Researcher: What surface does this minibinder cover on its target, the DUF504 domain-containing protein from Thermofilum sp.?

The target sequence is MPSNPLRDLFNRILWDPSIDPSEIIVCYVSRGAPGDREEFYGAQILKVWSRGVDVNIGGKRKYVPFHRIILVKNVKKGKILFKSPRLV

The starting binder is NYLIYRFAKNNPQYYILLQRFLRFQERRAKRKEKKEGEEEEEDDEVELKYAMKAYKELLRKAKAAAQ

Predicted structure:
Amino acid sequence: MPSNPLRDLFNRILWDPSIDPSEIIVCYVSRGAPGDREEFYGAQILKVWSRGVDVNIGGKRKYVPFHRIILVKNVKKGKILFKSPRLV
Amino acid sequence: NYLIYRFAKNNPQYYILLQRFLRFQERRAKRKEKKEGEEEEEDDEVELKYAMKAYKELLRKAKAAAQ
Repeated sequence: MPSNPLRDLFNRILWDPSIDPSEIIVCYVSRGAPGDREEFYGAQILKVWSRGVDVNIGGKRKYVPFHRIILVKNVKKGKILFKSPRLV
Repeated sequence: NYLIYRFAKNNPQYYILLQRFLRFQERRAKRKEKKEGEEEEEDDEVELKYAMKAYKELLRKAKAAAQ
């Protein structure tokens, strides 16, 4: 099976009943946003693709490629689940 | 109604999971019937593994609650 840490992580967030997706924040590079960064909650994830995710942002479906993702953390538990090796 | 449905109605996180599973299966059925786009079989296989694992856990919990 191909292994991409973000693909596997987002599928777990979407499907694993022991994970509360409302506790998960994802930070990604978004041109035009303050600091060129935006966030979404794990609960907004709609579909995990091989190289990105579809997210419900403001009622619209938006595709976020994995390469723009900087940080995934569980804010309730204070745990970092993914951190980009590239800081942008 | 099924045991799963009754259990899920009383456990909101599992209700959301059941609805997601049903929508996933619906999308899979439509994709196979209509050859929707060039979506990779690999994507469906990866998601299916996670979805089935979650559904089996739901089944297990529903059966335990019925006892």

Modeller: The binder's second and third helices cover a target helix bearing Arg7, Asp8, Asn11, Arg12, Leu14 and Trp15, the nearby Pro17, and a strand and loop running from Lys47 to Ser50. All structures and binding outcomes here are computed, not measured.

Researcher: True or false: Y14W would boost the binder's affinity.

Modeller: False; predicted affinity stays level. Either ring on the second helix rests against the target's Pro17, so the larger one apparently adds little. Tyr14 stays.

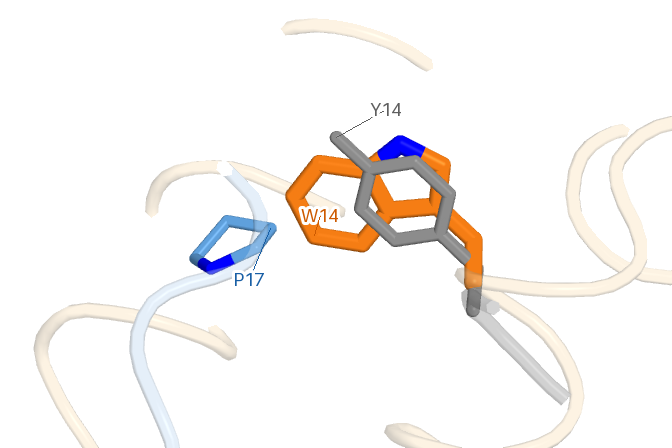
Y14W is shown beside Pro17, with the old side chain gray, the new one orange and the target blue. Dashes in these pictures mark polar contacts in a single prediction; the text counts only contacts that most of the models share.

Researcher: Would you expect R20W with E47Q to loosen the binder's hold?

Modeller: Yes, the predicted hold is far looser. The binder's Arg20 hydrogen-bonds to the backbone of target Leu14 and lies against Trp15. Its Glu47 hydrogen-bonds to Trp15 and forms a salt bridge with target Lys47, which neutral glutamine cannot do. The variant has no reliable placement, and either substitution could be responsible.

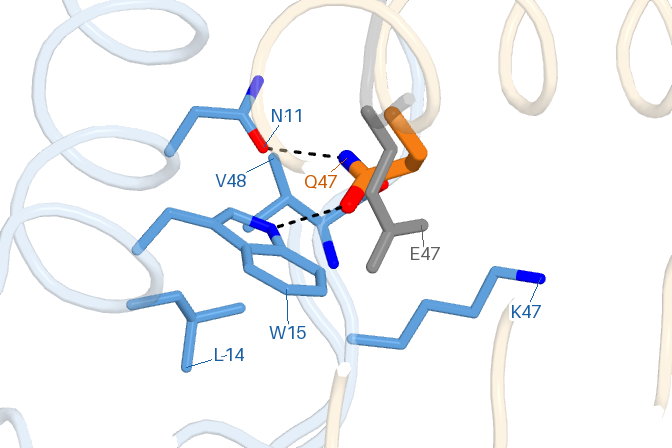
E47Q is shown with target Asn11, Leu14, Trp15, Lys47 and Val48.

Researcher: Does L17I with D43A undermine what the working design does well?

Modeller: No, it builds on it, with better predicted binding. Ile17 keeps leucine's contact with target Trp15. On the third helix, Ala43 gives up aspartate's salt bridge to target Arg7 and hydrogen bond to the Ser50 backbone, and settles against Trp49. A small nonpolar group may suit that spot, though the credit cannot be divided. Both carry forward.

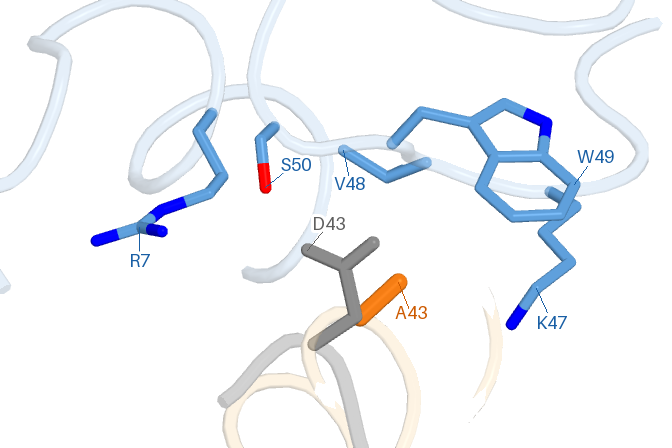
D43A is shown with target Arg7, Lys47, Val48, Trp49 and Ser50.

Researcher: Is a variant with Y14H, I17A, D44L and A54L worth synthesizing for tighter binding?

Modeller: No, it is predicted to bind far worse, with no trustworthy pose. Binder residues 17 and 54 both touch target Trp15, so shrinking one may leave a gap while enlarging the other crowds the ring. Leu44 also cannot keep aspartate's salt bridge to target Lys47, and His14 changes the ring facing Pro17.

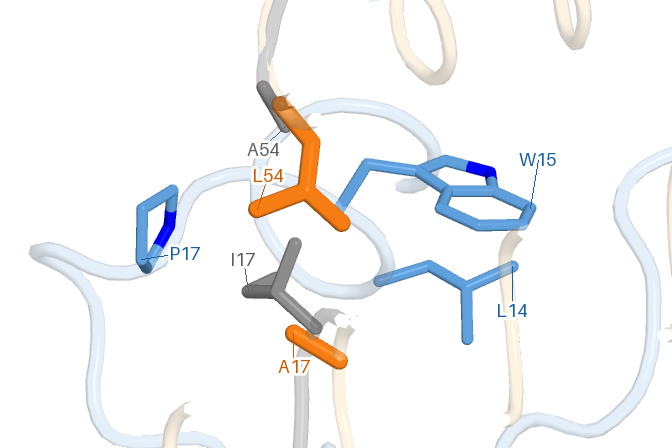
A54L and I17A are shown with target Leu14, Trp15 and Pro17.

Researcher: True or false: Q13M with G37S would raise affinity.

Modeller: True, predicted affinity rises, and both are kept. Gln13 only grazes target Pro17, whereas Met13 also brushes Ile19, Asp20 and Pro21, perhaps extending the interface's edge. Loop position 37 has no lasting target contact either way. Elsewhere, the binder's Glu42 gains a salt bridge to target Arg7.

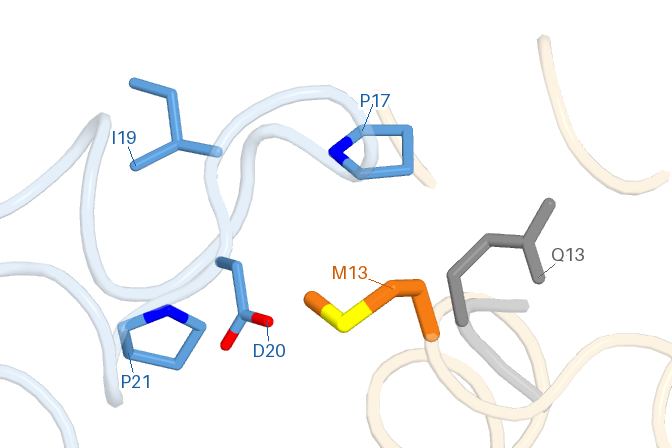
Q13M is shown with target Pro17, Ile19, Asp20 and Pro21.

Researcher: Would you expect E38P to loosen the hold?

Modeller: No, the modelled hold tightens, and Pro38 joins the working design. Neither residue engages the target, so contacts don't explain it. Proline may steady the start of the third helix.

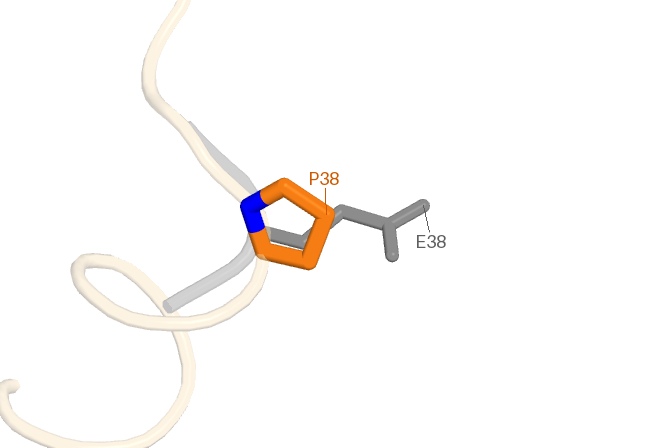
E38P is shown with no target residue close enough to draw.

Researcher: Do N10K and F21Y undermine the working design?

Modeller: No, predicted binding keeps pace. Position 10, on the first helix, is off the interface, and Tyr21 meets target Trp15 as phenylalanine does. Neither is adopted.

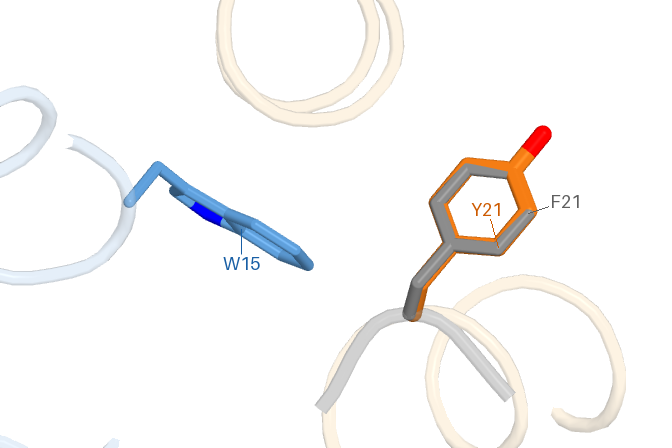
F21Y is shown with target Trp15.

Researcher: Is combining Y14W, F24W, E40L and Y50R worthwhile?

Modeller: No, expected binding is far worse, and the pose is unresolved. The binder's Tyr50 hydrogen-bonds to target Asp8 and lies across Asn11, Arg12 and Trp15. Arginine removes that ring and could repel Arg12. But the binder's contacts from Phe24 to Trp15 and Glu40 to Trp49 are also at stake. Only Y14W is known to be tolerated alone.

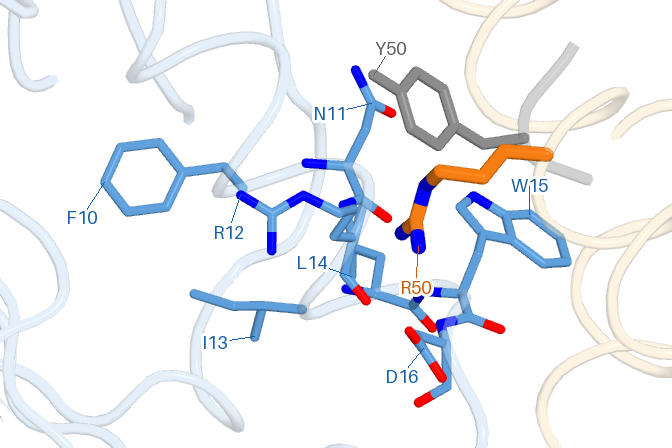
Y50R is shown, with the variant laid onto the earlier design's pose, beside target Phe10, Asn11, Arg12, Ile13, Leu14, Trp15 and Asp16.

Researcher: True or false: R20K with E47R would strengthen binding.

Modeller: False; predicted affinity falls. Lys20 preserves arginine's contacts, which points suspicion at Arg47. It gains a hydrogen bond to the target's Val48 backbone, but leaves Trp15 and puts positive charge beside Lys47. The binder's Ala43, Asp44 and Val46 lose contacts too, and new ones from Glu39 and Glu40 to target Arg51 and Ser50 apparently don't compensate.

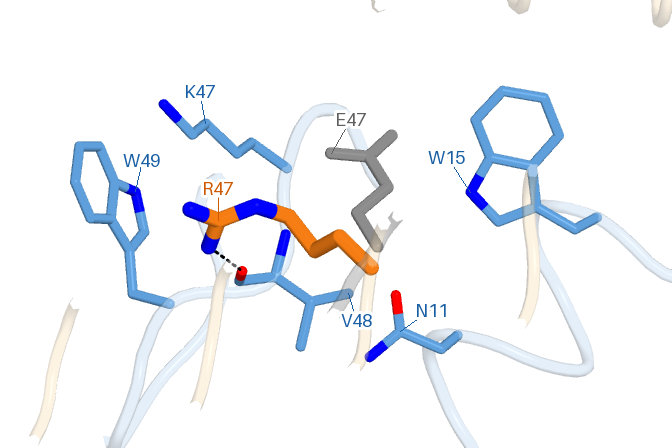
E47R is shown with target Asn11, Trp15, Lys47, Val48 and Trp49.

Researcher: Would E39D with M52E loosen the hold?

Modeller: No, the computed hold is essentially unchanged. Either acid at 39 only skims target Trp49, and position 52 makes no stable contact. The working design stands.

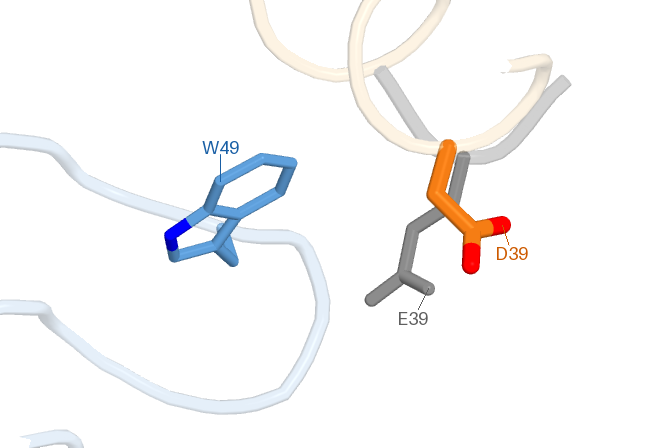
E39D is shown with target Trp49.

Researcher: Do A43L and Y50N undermine the interface?

Modeller: Yes, severely, in the prediction. Asn50 still touches target Asn11 and Trp15, but loses Arg12 and the hydrogen bond to Asp8, probably for lack of reach. Leu43 adds target Ser50 to its Trp49 contact, yet the binder's Glu40 and Val46 disengage and Glu47 loses its hydrogen bond to Trp15. Either substitution might unseat the helix.

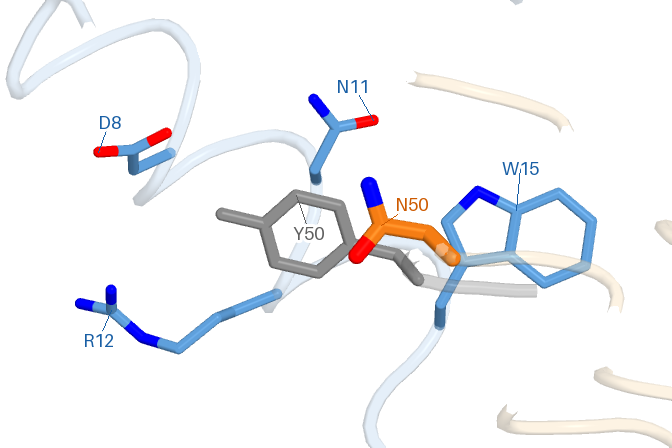
Y50N is shown with target Asp8, Asn11, Arg12 and Trp15.

Researcher: Is the F24D, R31Q, E47T and A51I variant worth making?

Modeller: No, it is predicted to bind much worse. Gln31 removes a like-charge pairing with target Lys47, but Thr47 loses the salt bridge there and hydrogen-bonds to Asn11 instead of Trp15. Asp24 and Ile51 still touch Trp15, while the binder's Phe21 no longer does. Added charge and bulk may disturb the ring's nonpolar cradle.

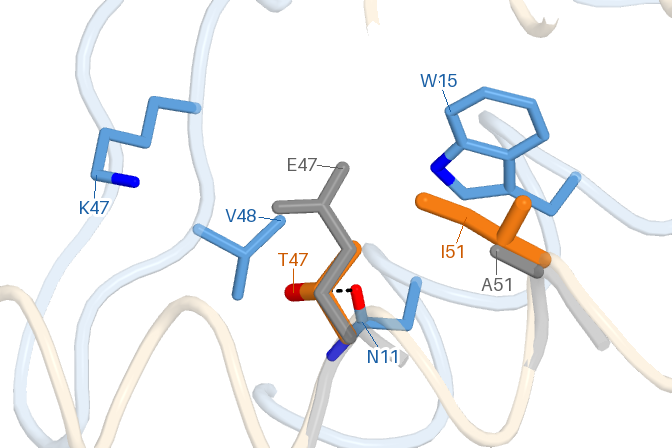
E47T and A51I are shown with target Asn11, Trp15, Lys47 and Val48.

Researcher: True or false: Y14F, I17T, R20Q and Y50H together would improve affinity.

Modeller: False; modelled affinity drops. Phe14 keeps target Pro17, but Thr17 only brushes Trp15. Gln20 retains the backbone hydrogen bond while losing its packing against target Leu14, and His50 loses Arg12 and the Asp8 hydrogen bond. These shorter side chains probably cover the target helix less well.

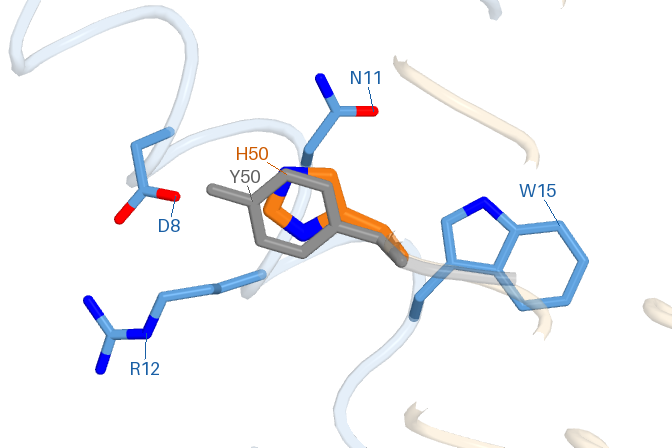
Y50H is shown with target Asp8, Asn11, Arg12 and Trp15.

Researcher: Would you expect Y14W, F21Y, K35G and E39D to loosen the hold?

Modeller: No, the predicted hold tightens, and all four carry forward. Trp14, Tyr21 and Asp39 keep the same target partners, Pro17, Trp15 and Trp49, and each appeared earlier in a neutral variant. Gly35 sits in a loop without target contact. It might ease the turn, but contacts don't explain the gain and nothing isolates it.

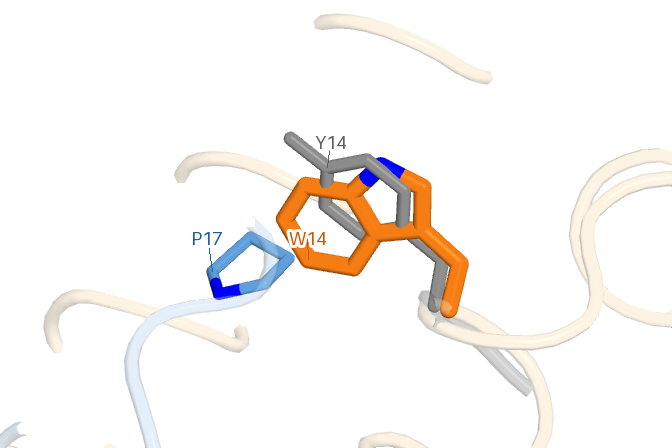
Y14W is shown with target Pro17.

Researcher: Do R20Y and E42Y undermine this working design?

Modeller: Yes, predicted binding is far poorer, with no dependable pose. Tyrosine probably cannot reproduce Arg20's reach to the target's Leu14 backbone, and it cannot replace Glu42's salt bridge to target Arg7.

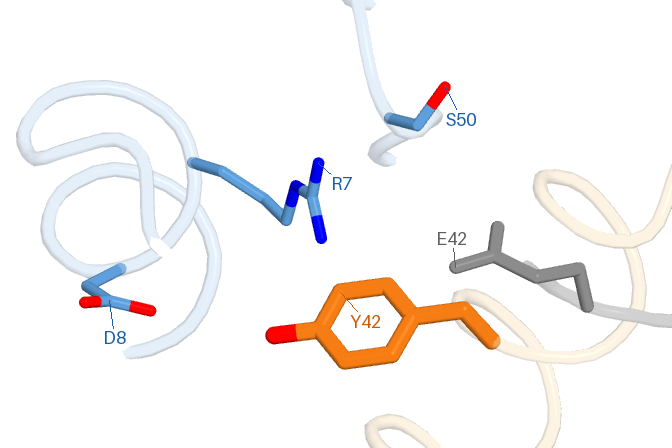
E42Y is shown with target Arg7, Asp8 and Ser50.

Researcher: Is Y5D with N10K worth synthesizing?

Modeller: Probably not; predicted binding looks unchanged. Both first-helix positions lack sustained target contact before and after, and neither substitution is kept.

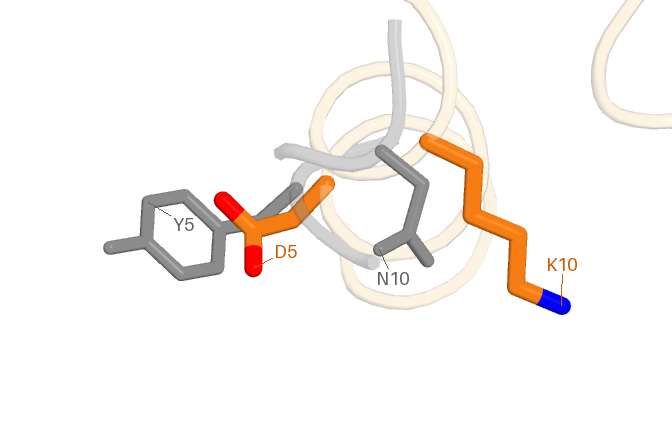
Y5D and N10K are shown with no target residue close enough to draw.

Researcher: True or false: F24H with D44N would boost affinity.

Modeller: False; predicted affinity declines. His24 only grazes target Trp15, and Asn44 trades the salt bridge with target Lys47 for a hydrogen bond. Both plausibly cost something, even though the binder's Arg31 no longer sits near that lysine.

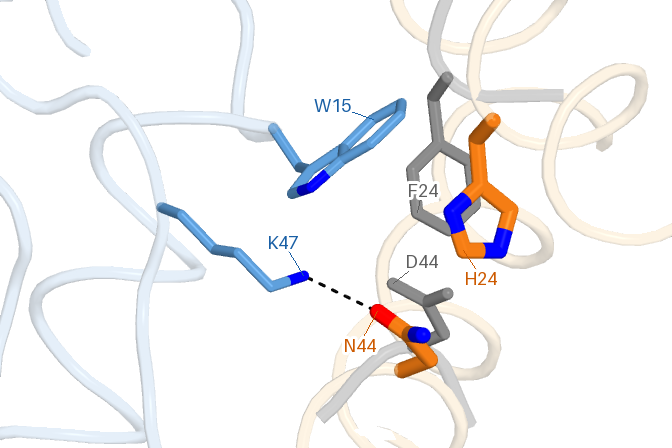
D44N and F24H are shown with target Trp15 and Lys47.

Researcher: Which design is best overall?

Modeller: The one carrying Q13M, Y14W, L17I, F21Y, K35G, G37S, E38P, E39D and D43A. It is predicted to bind far better than the start, with a confidently modelled interface.

Its sequence is NYLIYRFAKNNPMWYIILQRYLRFQERRAKRKEKGESPDEEEADEVELKYAMKAYKELLRKAKAAAQ

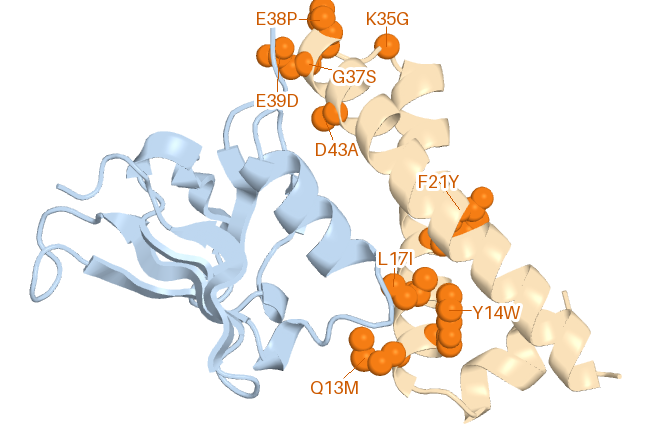
The final complex has the target pale blue, the binder pale orange and side chains that differ from the start as orange spheres.

Researcher: What does this target want from a binder?

Modeller: The predictions favor enclosing target Trp15 with an aliphatic residue at binder position 17, aromatic rings at 21 and 24, and alanines at 51 and 54. They favor Arg20 reaching the Leu14 backbone, Tyr50 spanning Asp8 to Trp15, and Glu47 linking Trp15 and Lys47. Acids at binder positions 42 and 44 suit target Arg7 and Lys47, alanine at 43 suits Trp49, and a large ring at 14 covers Pro17. Away from the interface, proline at 38 helps.

Most substitutions come in groups, so individual blame is uncertain. Still, the predictions argue against rings at binder position 20, replacing Tyr50, neutralizing or reversing the acids facing the target's Lys47, and making the nonpolar cradle around Trp15 polar or crowded.